Target, NAD(P)H-flavin reductase from Desulfobulbaceae: MALQLNFIERITRTPKANSYRFSRPIDFSFQAGQYMLLWPEASGSLVHPLSFSDGPQEDFLEFTKRMTGSAYCQSLESLRPGDQITAKGPLGSFSAEGIAGQIVCIAGGIGITPIRSILAELAHQHDRRAITLIYGNADEEDIAFEQELAALNLLNFQIVHVLQKPISRLQAHAGFINAEIIRAEVQQLESSTFLISGPPVMVKAVESQLATLGISQEQIRTDRFLGYS

Starting nanobody, numbered sequentially along the chain: QVQLQESGGGLVQPGGSLRLSCAASGFTFSDYFMYWVRQAPEKGLEWVSTINYDGSEKYYKDSVKGRFTVSRDNAKNTLYLQMNSLKPEDAAQYYCATDTPDSDDPFDYRGQGTQVTVSS

In silico complex, binder last:
Amino acid sequence: MALQLNFIERITRTPKANSYRFSRPIDFSFQAGQYMLLWPEASGSLVHPLSFSDGPQEDFLEFTKRMTGSAYCQSLESLRPGDQITAKGPLGSFSAEGIAGQIVCIAGGIGITPIRSILAELAHQHDRRAITLIYGNADEEDIAFEQELAALNLLNFQIVHVLQKPISRLQAHAGFINAEIIRAEVQQLESSTFLISGPPVMVKAVESQLATLGISQEQIRTDRFLGYS
Amino acid sequence: QVQLQESGGGLVQPGGSLRLSCAASGFTFSDYFMYWVRQAPEKGLEWVSTINYDGSEKYYKDSVKGRFTVSRDNAKNTLYLQMNSLKPEDAAQYYCATDTPDSDDPFDYRGQGTQVTVSS
């Protein structure tokens, strides 16, 4: 069913990514890891799937998009408080639901958005499991939610940054997420479930790396986040 | 380079059926959401349907829900739209579209389209 969302504010996350917050409709609920289809302008011709980047318990709905010069992005940037957009959802089945063992999140770029939603929900639920986030970006300025992720109230939580262009400010592995990094940073591989979200090339590469570590398909959940959102 | 080619349009009476196909090449088809959009004369593009990368999730414009079915065959790199109970307002040029890794705008990549005409 189509919904009308009232725009609240834009929040700069990186030089190339912004968040957009909307008022939460009465009786609307979603599961962490889900997304909506959003039409940011009245003609109804511009649509894109965007994951929730906030926890399900917040009084607002938040989406985060890599900013380009596209007509879709220009429509998002033109929103003013009180403007309404059409949305459909919640949609999708990517989630941490039903995981019994340890949780390893692997995110690339803006694929962090459903992962942040999941981690925020786990923090809200006071989850006590060992949780590791392996988070890949090109360089430090691309790290969306750096402070927000570090501030999550999770008892046993580790963030591992992997940067193609590492810097001295931040402890990070150089290059791309690979089996050596995963083995070094994840203690109980056999009992872990891997939640992978990012561009399709990254997701496929990580799945291949996990296979070299003996990780079964039953241990892997993926969200092939669209390569530009 | 991304290539999309629609086929299967034609002339049909109200209440009739058509099945559209979209052959895709130049990208890894199974990695991306696919879309059906349409354009009636002197109107803008109108979203019709969306299908996720493995076909497990399918979404429709309200006016076509229950009449149209989107599907994909990832082994054949082909997207389909089964259109039943066609109405005069469904007459349009139909396009398939995708968000490929090189595109920052959904619908930057679409085919030449296939015409659906519904005669009363």

All structures and outcomes here came from computational prediction, and none was measured in a laboratory.

## Mutant 1: T50F

With T50F in CDR2, the nanobody was predicted to bind more tightly than the starting design. Threonine had only grazed target L37, whereas phenylalanine rested against it. The larger, nonpolar ring probably filled space beside the leucine that threonine could not. This mutant became the running best.

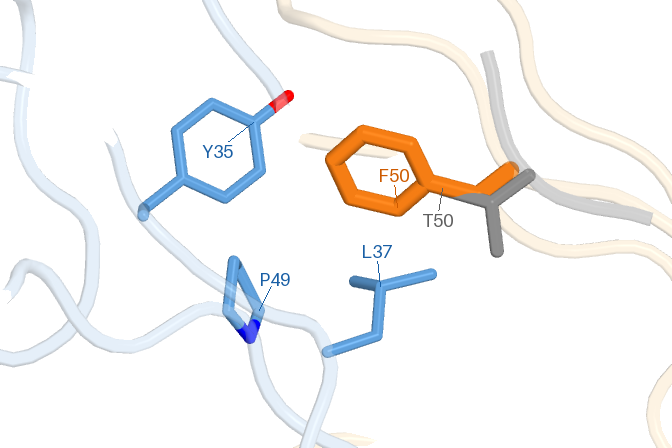
T50F beside target Y35, L37 and P49, with the old side chain in gray, the new one in orange and target residues in blue. Each close-up shows one of several predicted models, with close polar atoms joined by dashes; the description keeps to bonds found in a majority of the models.

## Mutant 2: F107G

The CDR3 mutation F107G came out about level with the running best in the prediction. The ring had lain against target S45, L46 and V47, and glycine kept no lasting contact. Elsewhere, hydrogen bonds appeared from binder D99 to target H48 and from binder D104 to target T68, which may have offset the loss. The mutation was not kept.

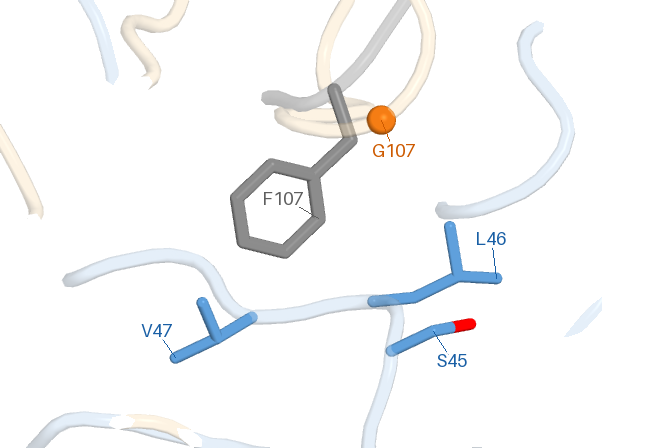
F107G next to target S45, L46 and V47.

## Mutant 3: E57D and D99P

Pairing E57D in CDR2 with D99P in CDR3 put the design far ahead in the prediction. The shorter D57 kept the hydrogen bond to target Y35, settled against that residue, and bonded to the target backbone at G92 instead of S93. P99 pressed against target H48, which D99 had only brushed.

The binder's own Y35 gained a hydrogen bond to the backbone of target V47. Binder Y59 bonded to the backbone of target M1 and met target L37, while binder D105 lost its hydrogen bond to target S70. This comparison could not divide the credit between the mutations, and both entered the running best.

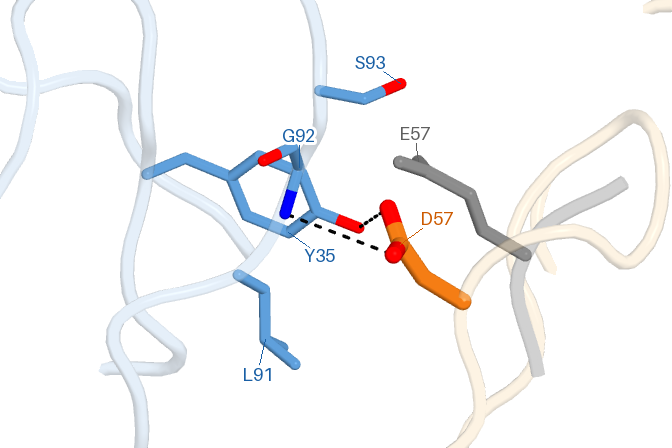
E57D among target Y35, L91, G92 and S93.

## Mutant 4: D104Y

D104Y, in CDR3, was predicted to bind much more weakly. Aspartate had formed a salt bridge with target K65 and hydrogen bonds with target T68 and S70, while its backbone bonded to target H48. Tyrosine merely skimmed T68 and S70. A bulky, neutral ring seemed a poor substitute for a compact carboxylate in this polar site, and D104 stayed.

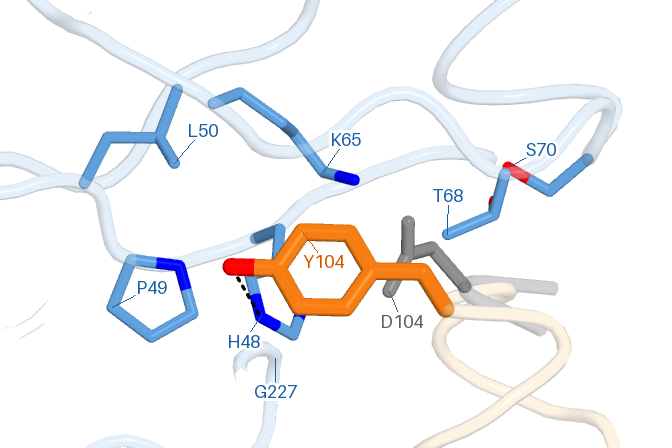
D104Y with nearby target residues, including H48, K65, T68 and S70.

## Mutant 5: P99N and D104Y

The CDR3 pair P99N and D104Y fell far behind the running best in the prediction. N99 gave up proline's contact with target H48 and only lightly touched target L226 and Y228. Y104 leaned on target R66 and T68 but lacked aspartate's salt bridge and hydrogen bonds. Because D104Y alone had already been very costly, the effect of P99N remained unclear. Neither was retained.

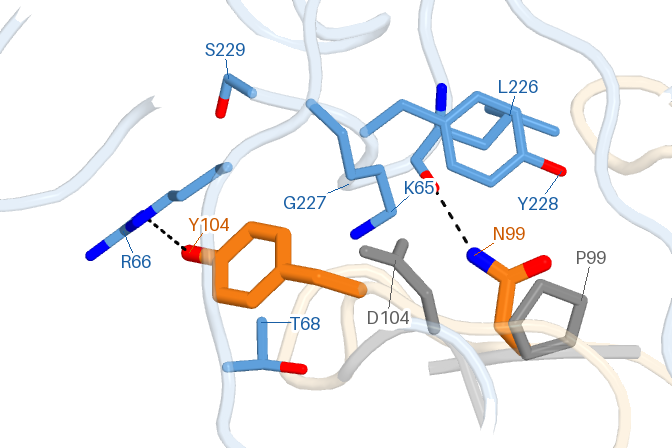
D104Y and P99N near target K65, R66, T68, L226 and Y228, with the old binder laid onto the new pose.

## Mutant 6: D57E

Restoring glutamate in CDR2 through D57E gave a mutant predicted to bind far more weakly. E57 still hydrogen-bonded to target Y35 and the G92 backbone, and it also reached the backbone of target S93. However, it lay against G92 and no longer nestled against target Y35.

The charge was unchanged, so the shorter side chain probably fitted better, although these modest contact changes did not fully explain so large a drop. This reversal isolated the value of D57, at least with P99 present, and the aspartate was kept.

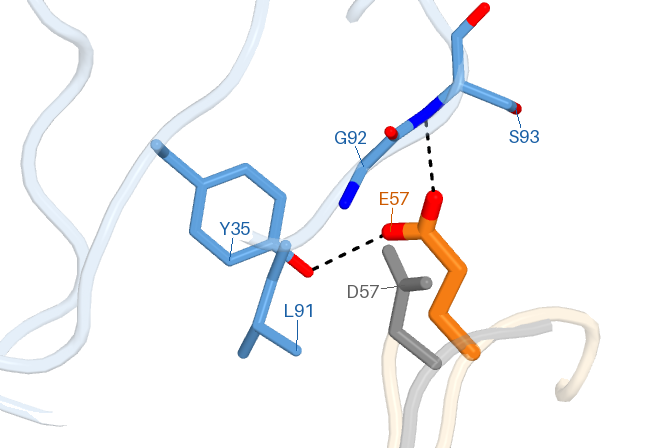
D57E alongside target Y35, L91, G92 and S93.

## Mutant 7: F50T and P99D

F50T in CDR2 and P99D in CDR3, both returns to starting residues, together came out far behind in the prediction. In the running best, F50 spanned target Y35, L37 and P49, but threonine reached only L37. D99 still touched target H48 and hydrogen-bonded to it. Losses elsewhere included the salt bridge from binder D31 to target R224. Reduced nonpolar coverage was a plausible cause, but neither mutation could be blamed alone, and both were dropped.

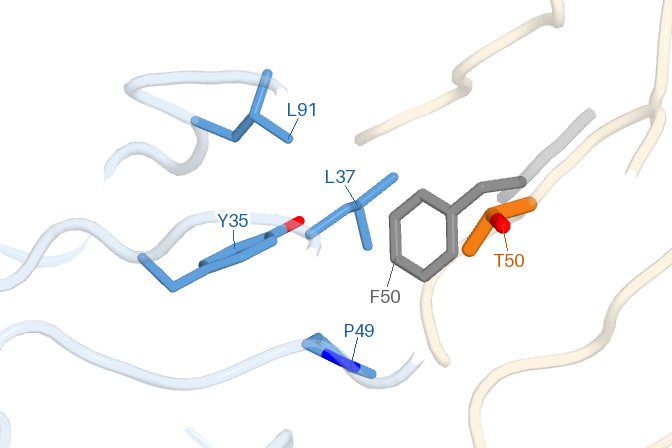
F50T facing target Y35, L37, P49 and L91.

## Mutant 8: F50I

Predicted binding was much weaker with F50I in CDR2. Isoleucine touched target V47 instead of the patch formed by target Y35, L37 and P49. Binder D57 also lost its close fit against target Y35 and its bond to the backbone of target G92. Hydrophobicity alone was apparently insufficient, which suggested that the reach and flat face of the ring mattered. F50 remained.

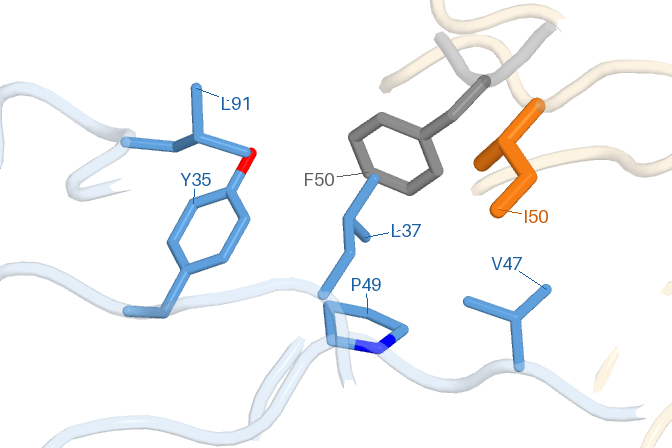
F50I with target Y35, L37, V47, P49 and L91.

## Mutant 9: D104Q

The prediction placed the CDR3 mutant D104Q behind the running best. Glutamine made a hydrogen bond to target K65 in place of the salt bridge and lost the links to target H48, T68 and S70. That remaining polar contact may explain why the setback was smaller than with tyrosine. The running best was unchanged.

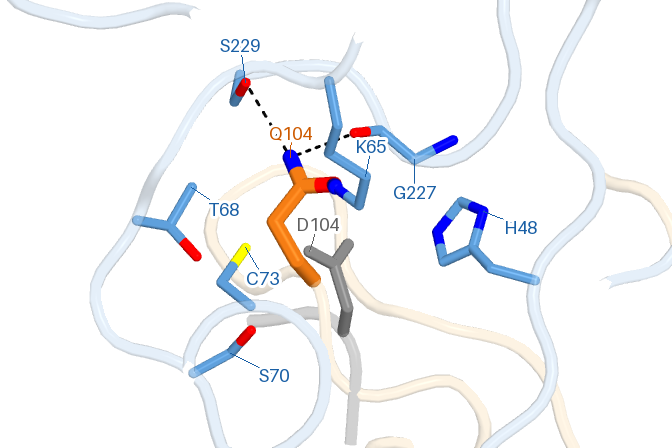
D104Q and surrounding target residues, including H48, K65, T68 and S70.

## Mutant 10: D104L

At the same CDR3 position, D104L was predicted to bind far more weakly. Leucine rested against target T68, with none of aspartate's polar bonds left. Leucine branches much as aspartate does, so the result pointed to a need for charge and hydrogen bonding beyond shape. It was set aside.

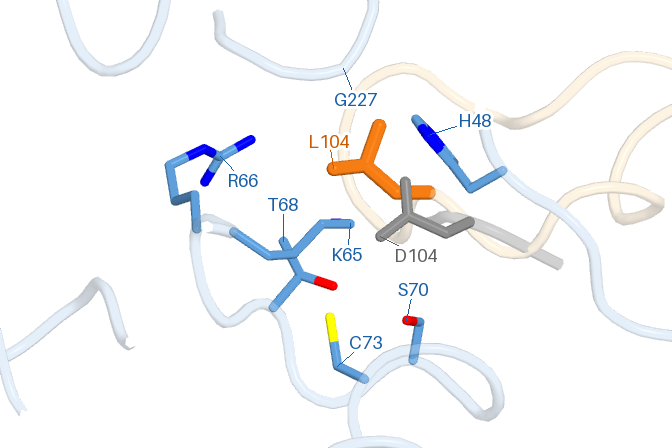
D104L in the neighborhood of target H48, K65, R66, T68 and S70.

## Mutant 11: F50V and Y53E

Combining F50V and Y53E in CDR2 left the design far behind in the prediction. F50 had covered target Y35, L37 and P49, and Y53 had lain against target R224. The mutant could not be placed reliably on the target, so there were no new contacts to interpret. Removing the aromatic rings may have cost important support, but their effects could not be separated. Neither mutation was carried forward.

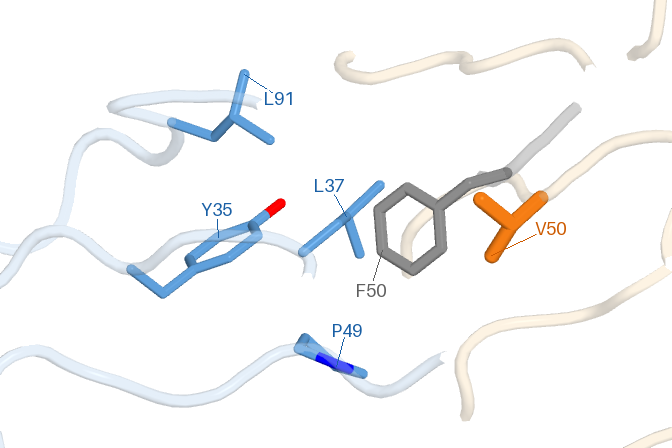
F50V shown with target Y35, L37, P49 and L91.

## Mutant 12: D105E

Lengthening a CDR3 side chain with D105E gave a nanobody predicted to bind more tightly. D105 had made only glancing contact with target H48 and S70. E105 settled against target S70 and A71 and hydrogen-bonded to the A71 backbone, probably because of its extra reach. Binder D104 also gained a hydrogen bond to target H48, and binder D57 met target L91. This became the running best.

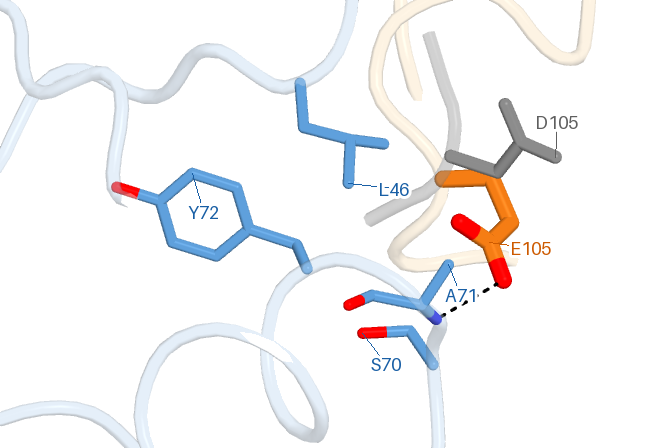
D105E beside target L46, S70, A71 and Y72.

## Mutant 13: F50T and F107Y

F50T in CDR2, joined by F107Y in CDR3, came out far behind the new running best in the prediction. F50 had contacted target Y35, L37, P49 and L91, whereas T50 held no persistent contact. Y107 stayed against target S45 and hydrogen-bonded to its backbone but lost target V47. The result was consistent with a need for F50, though F107Y was never tested alone. Both mutations were discarded.

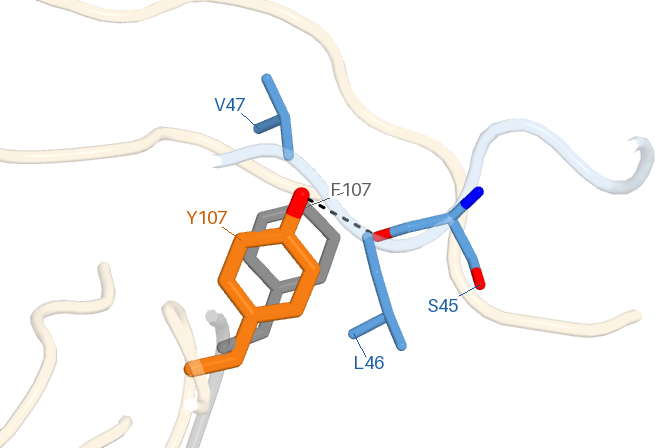
F107Y near target S45, L46 and V47.

## Mutant 14: D57E and D104Y

With D57E in CDR2 and D104Y in CDR3, the binder was predicted to bind much more weakly. E57 kept its hydrogen bonds but lay against target G92 rather than target Y35 and L91. Y104 retained the backbone bond to target H48 and contact with target Y228, while losing target K65, T68 and S70. Binder E105 took over those partners, apparently without making up the loss. Each mutation had been very costly alone, and neither was kept.

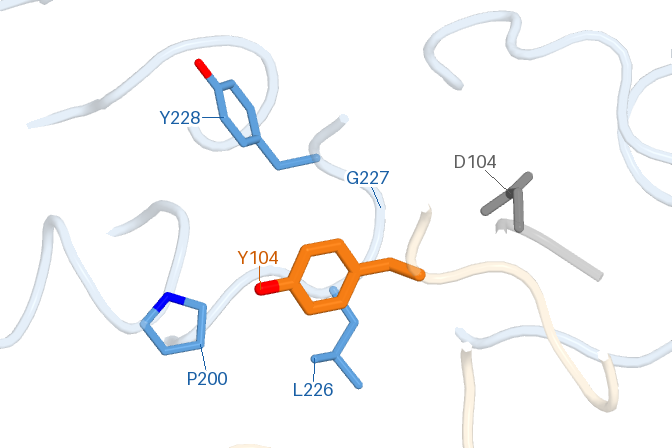
D104Y with target P200, L226, G227 and Y228, the old binder superimposed on the new pose.

## The final design and the target's preferences

The best design overall was mutant 12, which carried T50F, E57D, D99P and D105E. It came out far ahead of the start in the prediction, with a confidently modelled interface.

Final sequence: QVQLQESGGGLVQPGGSLRLSCAASGFTFSDYFMYWVRQAPEKGLEWVSFINYDGSDKYYKDSVKGRFTVSRDNAKNTLYLQMNSLKPEDAAQYYCATPTPDSDEPFDYRGQGTQVTVSS

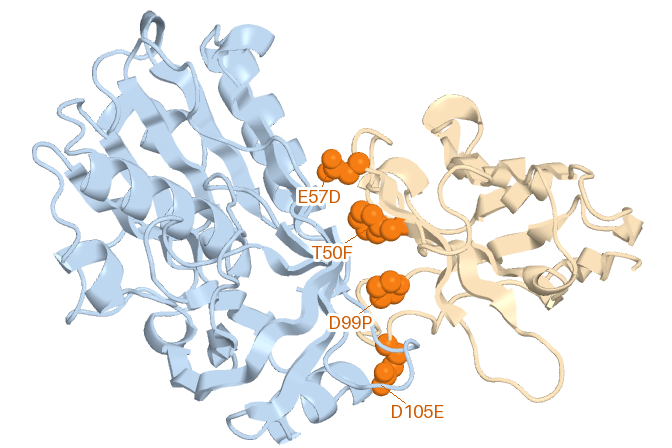
The whole final complex, with the target in pale blue, the binder in pale orange and side chains that differ from the start as orange spheres.

The predictions favored phenylalanine at binder position 50, covering target Y35, L37, P49 and L91. They also favored acidic side chains of particular lengths: aspartate at 57 beside target Y35 and G92, aspartate at 104 for target H48, K65, T68 and S70, and the longer glutamate at 105 to reach target A71. Proline at 99 sat against target H48, although its own contribution was never isolated.

Binder D31 added salt bridges to target K204 and R224, and binder F33, Y35, W47, Y53, Y59 and P106 supplied further contacts, but none of these was tested singly. The ring at binder position 107 appeared dispensable where it was removed. The changes to avoid, according to the predictions, were a smaller, nonaromatic side chain at 50, a longer acid at 57, and a neutral residue at 104, especially a bulky or hydrophobic one.